Editing a nanobody against a BrnT family toxin

The target is a bacterial BrnT family toxin: MARLVTHGSFVWDEEKEAYNKQVHKIGFAEASQAFFDPNRVIAVDEAHSKIEERSFCIGKVGNRIATVRFTCRGSKIRIIGAGFWRKGRKLYEKKKKQN

Starting nanobody, numbered sequentially along the chain: QVQLVETGGGLVQPGGSLRLSCTASGFTFRSSLMYWVRQAPGKGLEWLSGIDRSGGSTSYARSVKGRFTISRDNAKNTLYLQMNSLQPDDTAVYFCVKLEIYERGNEVNTYWGQGTQVTVSS

The predicted pose of the binder on its target:
Amino acid sequence: MARLVTHGSFVWDEEKEAYNKQVHKIGFAEASQAFFDPNRVIAVDEAHSKIEERSFCIGKVGNRIATVRFTCRGSKIRIIGAGFWRKGRKLYEKKKKQN
Amino acid sequence: QVQLVETGGGLVQPGGSLRLSCTASGFTFRSSLMYWVRQAPGKGLEWLSGIDRSGGSTSYARSVKGRFTISRDNAKNTLYLQMNSLQPDDTAVYFCVKLEIYERGNEVNTYWGQGTQVTVSS
């Protein structure tokens, strides 16, 4: 039986969300808010494997900048991980100044 | 061209209710994922609620669950937000948002209305 949670357009693995809340102090429902930030940055990290593309949405969640790893499948956004990382925040702030 | 126009904002006393409407044009509304988002003065954006294409699946932020109800009328190309038990902290500009997802390229776009002001004043 699948352990997928559906939250509007967003889906995620329930166990991965539980781990992420414990380790990174952010759940995936909260992380999904980054996608609604009009100043969000979509970044792709190709430094790893071509088989495992890493796409990130970097956007405001409350008063902090979240970096959210995701993939799109059809009309759904699967959230894989999220955190408040310095690299993501710096990318967000750099793009904001360019606007 | 995508157009989203919010109406129904205004001044209301604490404990009161308002119903917001968002009229959509320039796209196939019945095939779109729709959301409400607000921005209080001097604050960041806060996602509030989302609804699937049919209206059968809805989701809410904890701050509004139980007080706000999202709905849609696909025949009228209109998205709604019923807001009950309003408090001063609900004062904000409320935006209707269309989320557009392209699997190829992992592209996510949002389209915004101009917003409607809601003011809850004691």

All structures and outcomes here come from computation, not from experimental measurement.

Candidate 1 makes p.Asn106Ile and p.Thr110Leu in the binder's CDR3. Asn106 lies against target Ser55, Thr71 and Cys72, hydrogen bonding to Ser55 and the Cys72 backbone, while Thr110 hydrogen bonds to target Arg40. The candidate ranks far lower than the starting design, which remains the baseline. No reliable binding pose emerges. Neither new side chain can hydrogen bond, a plausible cause at either position.

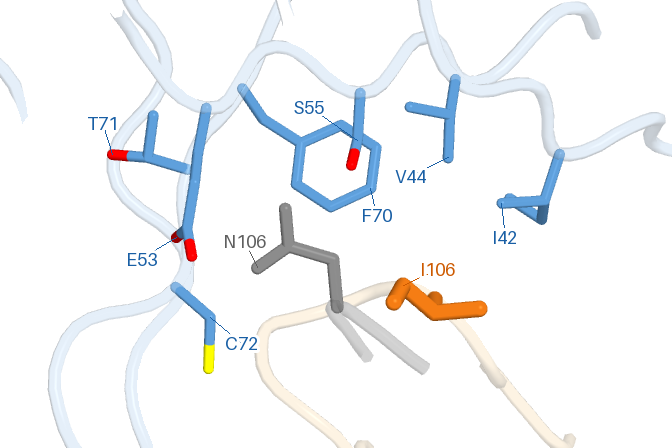
The p.Asn106Ile site, with the old side chain gray, the new one orange and target residues, including Ser55, Thr71 and Cys72, blue. These views use one predicted model apiece and draw its polar contacts as dashes; a bond that most other predictions lack is treated as absent in the text.

Candidate 2 pairs p.Asn106Met with p.Asn109Trp, replacing the same hydrogen-bonding asparagine and a CDR3 neighbor that only grazes target Arg40. The pair is predicted to impair binding severely, and the nanobody cannot be placed with confidence. Methionine may leave the target's polar groups unsatisfied, or tryptophan may be too large.

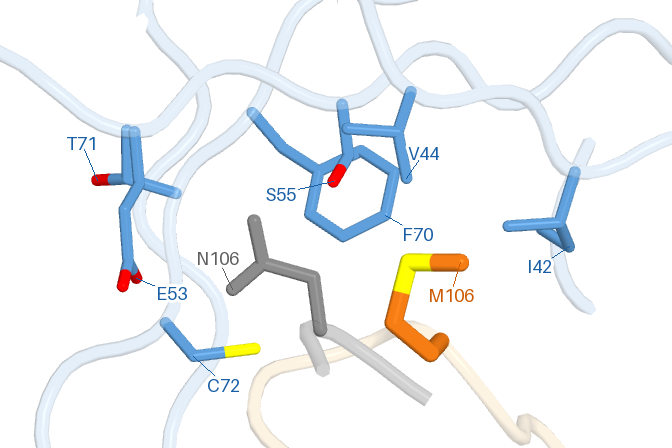
The p.Asn106Met edit among target Glu53, Ser55, Phe70, Thr71 and Cys72.

Candidate 3 carries p.Leu99Trp and p.Ile101Asp in CDR3. Leu99 brushes target Ser9 and Ile77, and Ile101 rests on target Cys72, Ser75, Lys76 and Ile77. This is a much poorer predicted binder, with no dependable pose. Burying a charge where isoleucine packs is probably costly, though the tryptophan could also crowd the site.

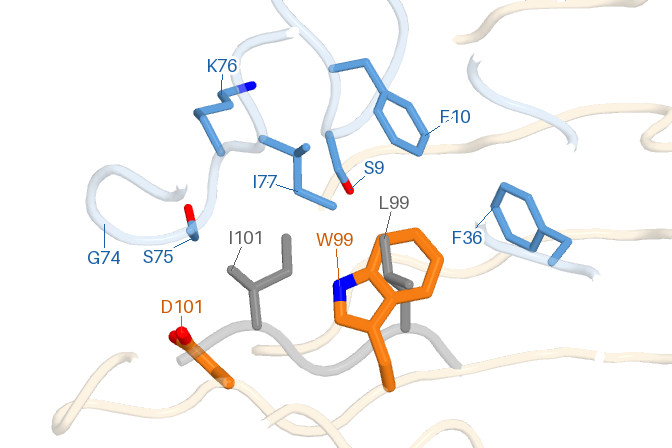
Edits p.Ile101Asp and p.Leu99Trp, with target Ser9, Phe36, Lys76 and Ile77.

Candidate 4 is p.Arg53Asn, at a CDR2 arginine in marginal contact with target Ser75. It ranks lower, and its placement is uncertain. So faint a contact does not explain the loss.

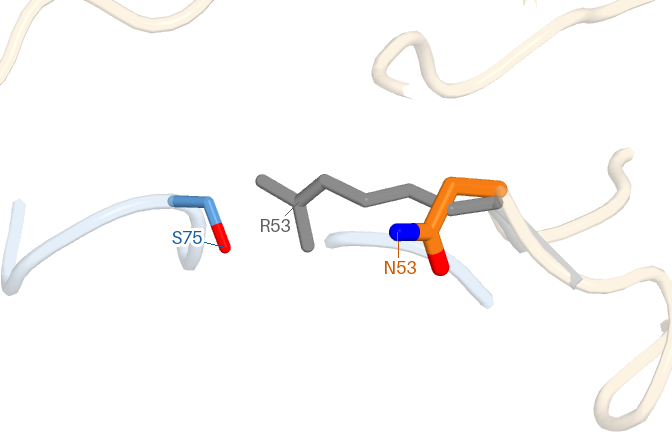
The p.Arg53Asn edit beside target Ser75.

Candidate 5 combines p.Ser59Tyr in CDR2 with p.Glu103Gln in CDR3. Ser59 touches target His7, while Glu103 lies along target Cys72, Arg73 and Gly74 and hydrogen bonds to the Gly74 backbone. The modelled interface improves greatly, and both edits enter the baseline. Tyr59 covers target His7 and Gly8 and hydrogen bonds to the Gly8 backbone, and Gln103 keeps the bond to Gly74. Binder Leu33 now meets target Gly8, and binder Leu99 meets target Phe10 and Phe36. Tyrosine's longer reach plausibly suits the exposed backbone of a glycine loop, but the two edits are not tested separately.

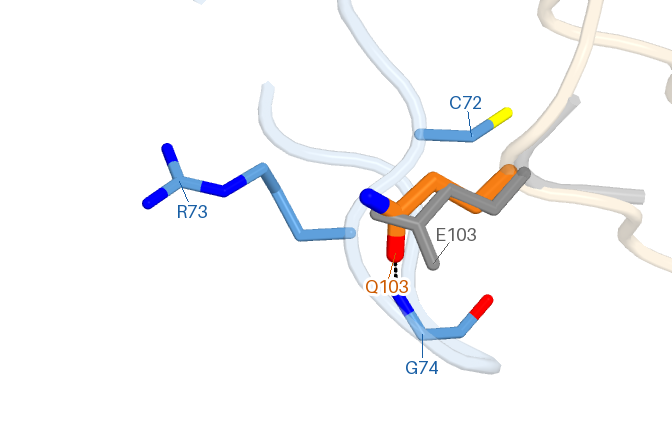
The p.Glu103Gln edit with target Cys72, Arg73 and Gly74.

Candidate 6 introduces p.Ile101Asn and p.Asn106Thr. Ile101 contacts target Cys72, Ser75 and Ile77, and Asn106 now hydrogen bonds to target Ser55 and the backbones of Glu53 and Cys72. Predicted binding falls steeply, leaving no trustworthy pose. Asparagine at 101, like aspartate, may be too polar for its patch. Threonine at 106 is polar but probably lacks the reach and geometry of the amide.

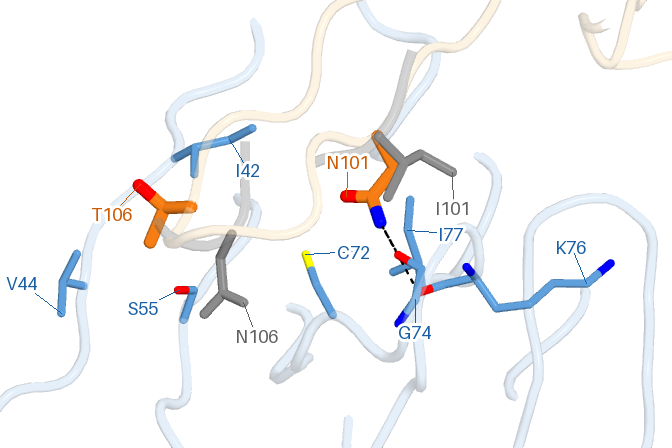
Edits p.Asn106Thr and p.Ile101Asn near target Ser55, Cys72 and Ile77.

Candidate 7 brings p.Val97Phe and p.Gln103Met. Val97, at the base of CDR3, sits against target Phe36, and Gln103 contacts target Cys72 and Arg73 and bonds to the Gly74 backbone. Together the edits are predicted to be very harmful. The complex is too uncertain to interpret, but crowding by phenylalanine and loss of the glutamine's hydrogen bond are both plausible.

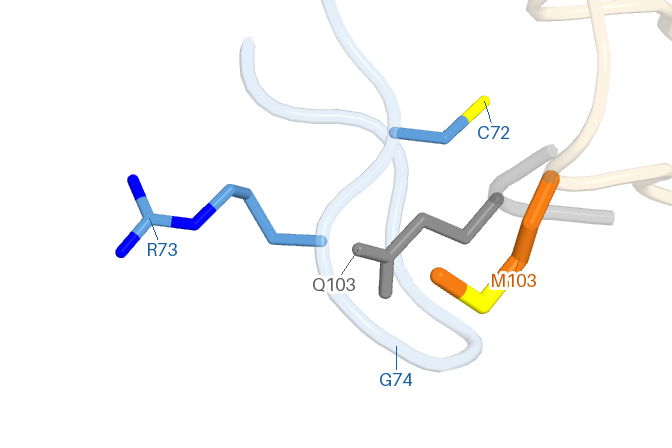
The p.Gln103Met edit alongside target Cys72, Arg73 and Gly74.

Candidate 8 makes p.Phe29Val in CDR1, where the phenylalanine has no consistent contact with the target. It ranks higher and becomes the baseline. Val29 also stays off the target, but contacts change elsewhere. Binder Tyr35 gains packing with target Ser9, binder Val37 meets target Phe36, and binder Trp47 hydrogen bonds to target Ser32. Binder Leu33, Tyr59 and Val97 lose contact with target Gly8, His7 and Phe36, respectively. The benefit looks indirect, perhaps because a smaller side chain lets CDR1 settle differently.

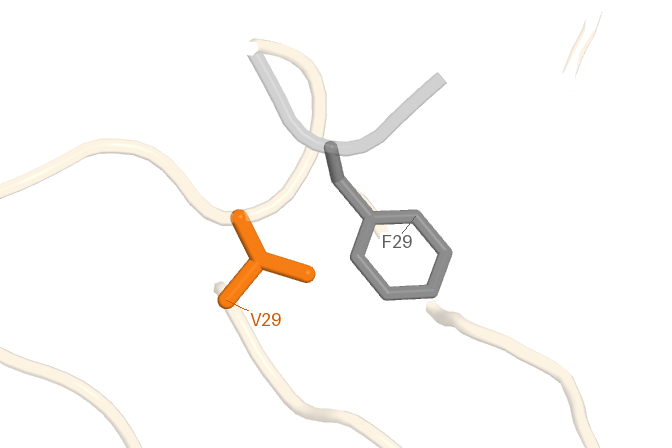
The p.Phe29Val site, with no target residue close enough to draw.

Candidate 9 joins p.Tyr59Ile to p.Glu107Tyr. Tyr59 rests on target Gly8, and Glu107 in CDR3 just reaches target Cys72. The modelled interface deteriorates sharply, with no convincing pose. A branched isoleucine may cover the glycine loop less well than a flat ring, although the change at 107 could equally be responsible.

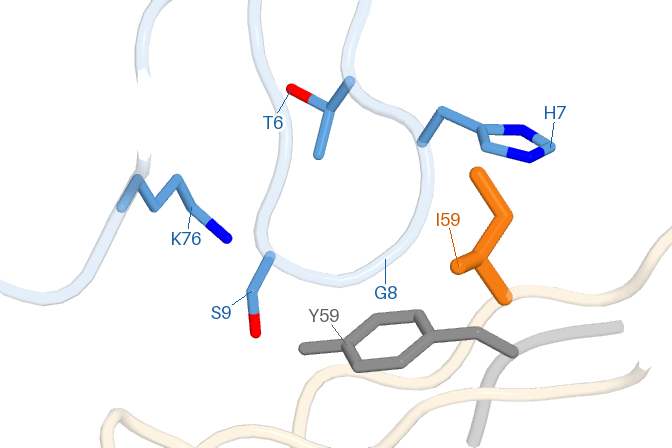
The p.Tyr59Ile edit near target His7, Gly8 and Ser9.

Candidate 10 contains p.Tyr35Arg in CDR1 and p.Tyr102Trp in CDR3. Tyr35 packs against target Ser9 and Phe36 and hydrogen bonds to the serine's side chain and backbone, whereas Tyr102 only skims target Cys72. The result ranks far below the baseline and cannot be positioned reliably. Flexible, charged arginine is probably a poor substitute for a ring that both packs and presents a hydroxyl, but the tryptophan may contribute.

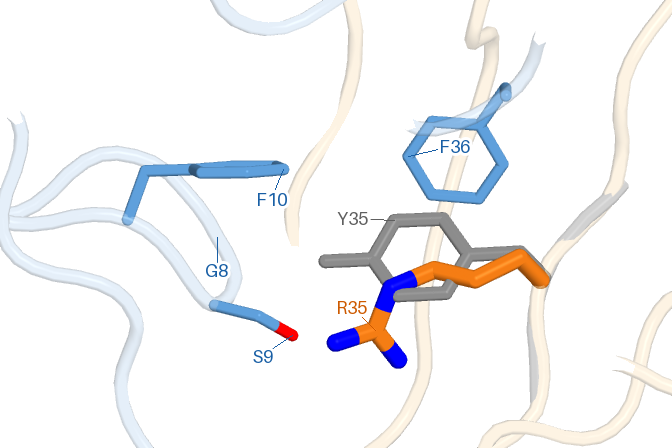
The p.Tyr35Arg edit with target Gly8, Ser9, Phe10 and Phe36.

Candidate 11, p.Thr110Asn, replaces the threonine that hydrogen bonds to target Arg40. It is a poorer predicted binder. Asn110 keeps that bond, but the nanobody shifts. Binder Tyr35 gives up target Ser9 for a bond to Arg40, and binder Leu33 meets target Phe10 and Phe36. Threonine's shape may help preserve the orientation that lets Tyr35 engage Ser9.

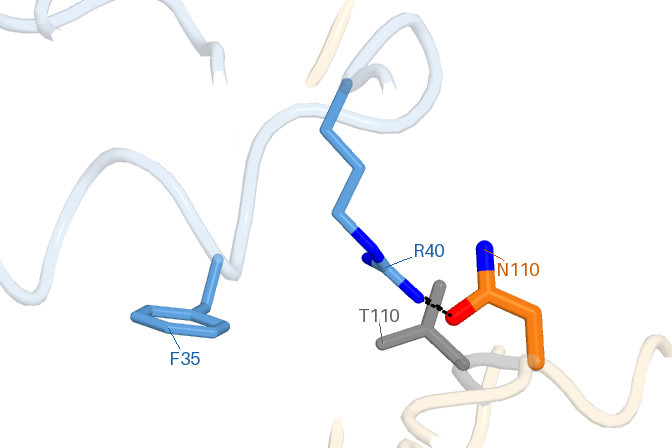
The p.Thr110Asn edit beside target Phe35 and Arg40.

Candidate 12 places p.Ser54Glu at a CDR2 position without lasting target contact. The edit is predicted to be harmless but brings no clear gain, so the baseline stands. Glutamate finds no steady partner either, which probably explains the tolerance.

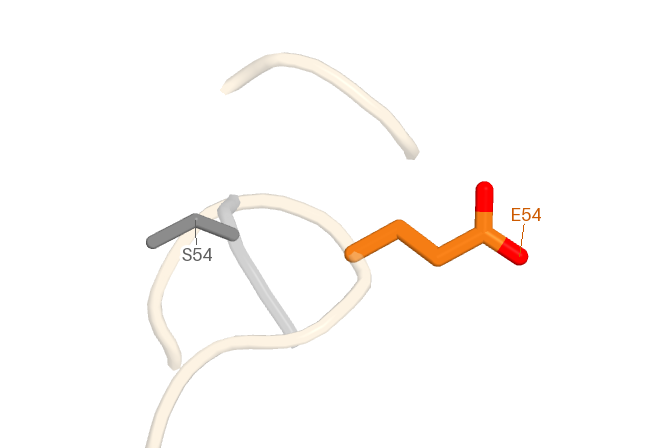
The p.Ser54Glu site, with no target residue within drawing distance.

Candidate 13 makes p.Gly105Arg, at a CDR3 glycine with no regular partner on the target. It ranks much lower. Arginine likewise makes no stable contact, and binder Val97 regains target Phe36, so the contacts do not explain the drop. Glycine may permit a backbone turn that the loop needs just before Asn106.

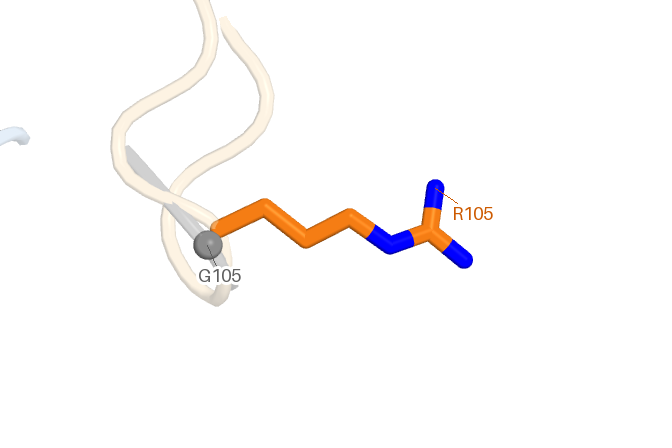
The p.Gly105Arg site, with no target residue near enough to show.

Candidate 14 couples p.Leu33Asn in CDR1 with the reversion p.Gln103Glu. Leu33 lightly touches target Ser9, and Gln103 contacts target Cys72 and Arg73 and bonds to the Gly74 backbone. The ranking is essentially unchanged, and neither edit is kept. Asn33 remains peripheral and Glu103 reproduces the glutamine's contacts, though binder Asn106 loses target Glu53 and Phe70. Position 103 appears to accept either acid or amide.

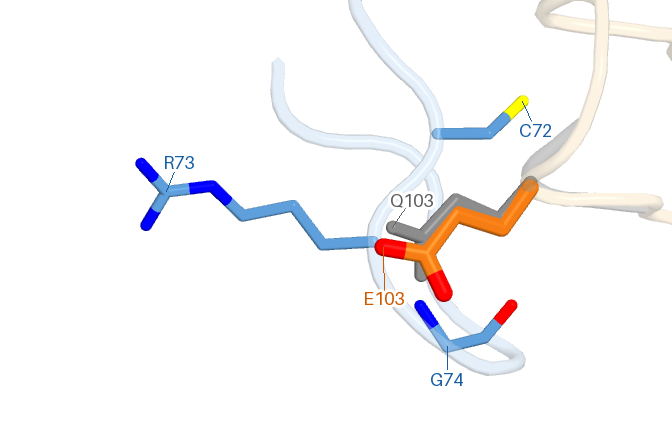
The p.Gln103Glu edit next to target Cys72, Arg73 and Gly74.

Candidate 15 combines the reversion p.Tyr59Ser with p.Thr110Val. Tyr59 lies on target Gly8, and Thr110 bonds to target Arg40. A large loss of binding is predicted. Ser59 touches target His7 instead of Gly8, Val110 meets Arg40 without a hydrogen bond, and binder Trp47 loses its hold on target Ser32 and Gln33. Losing the ring at 59, the hydroxyl at 110 or both could account for this.

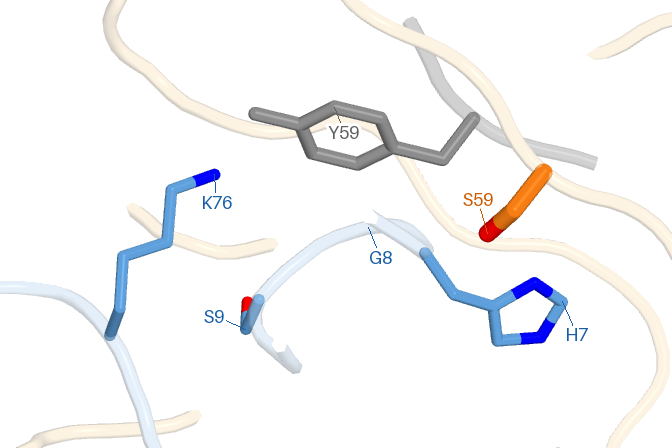
The p.Tyr59Ser edit with target His7, Gly8, Ser9 and Lys76.

Candidate 16 is p.Val108Ile in CDR3. Val108 nestles among target Phe35, Phe70 and Ile77, and its backbone hydrogen bonds to target Arg40. The modelled interface deteriorates. Isoleucine keeps the hydrophobic partners but loses the backbone bond, and the pose moves. Binder Tyr35 leaves target Ser9, despite new packing by binder Leu33 and Val37. The pocket seems too snug for an extra carbon.

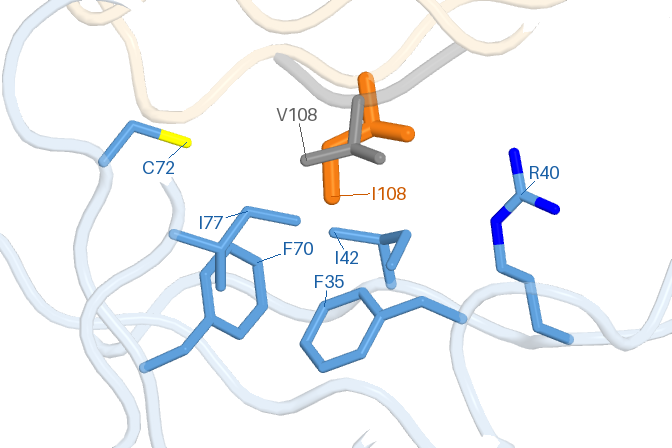
The p.Val108Ile edit among target Phe35, Arg40, Phe70 and Ile77.

Candidate 17 applies p.Arg53Asn to the current baseline, where Arg53 still only grazes target Ser75. It ranks far lower and yields no credible pose. The contacts again offer little explanation, though arginine may support CDR2's shape or contribute longer-range electrostatics.

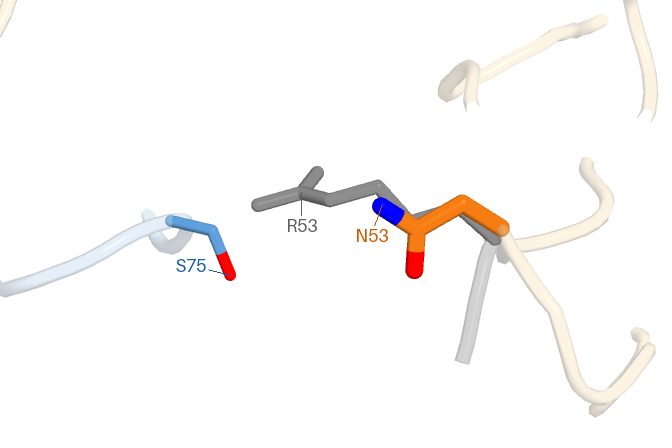
The p.Arg53Asn site and target Ser75.

The best design is candidate 8, carrying p.Phe29Val, p.Ser59Tyr and p.Glu103Gln. It ranks far higher than the start, and its interface is predicted with moderate confidence.

Final sequence: QVQLVETGGGLVQPGGSLRLSCTASGFTVRSSLMYWVRQAPGKGLEWLSGIDRSGGSTYYARSVKGRFTISRDNAKNTLYLQMNSLQPDDTAVYFCVKLEIYQRGNEVNTYWGQGTQVTVSS

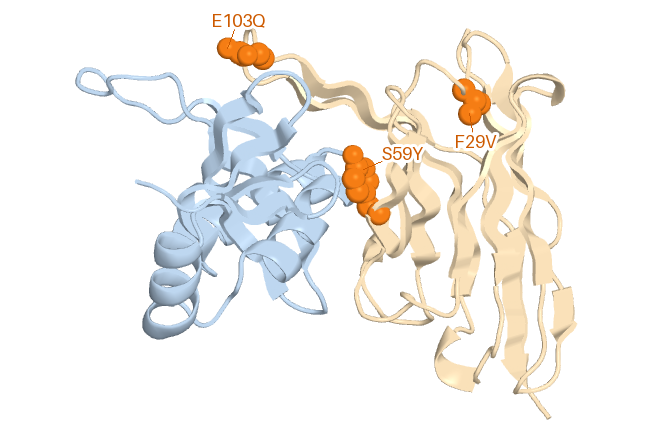
The final complex, with the target pale blue, the binder pale orange and side chains that differ from the start as orange spheres.

Against this target, the predictions favor a CDR3 that fits closely against the strands and adjoining loops. They prefer hydrophobic Ile101 by target Cys72 and Ile77, glutamine or glutamate at 103 for the target's Gly74 backbone, and the Asn106 amide for target Ser55 and nearby backbone. Compact Val108 suits the pocket of target Phe35, Phe70 and Ile77, and Thr110 suits target Arg40. The preferences at 101, 103 and 106 rest on paired edits and are less certain.

Outside CDR3, the models favor aromatic side chains that can also hydrogen bond: Tyr35 at target Ser9, Tyr59 over target Gly8, and framework Trp47 against the target helix bearing Ser32, Gln33 and Phe36. Framework Val37 and Leu45 add nonpolar packing on target Phe36 and Pro38, although no framework position is varied here.

The predictions argue against removing these hydrogen-bonding groups, making position 101 polar or enlarging 108, and against shifts that pull binder Tyr35 off target Ser9. Binder residues with little or no contact also matter: valine is favored over phenylalanine at 29, and Arg53 and Gly105 are best retained.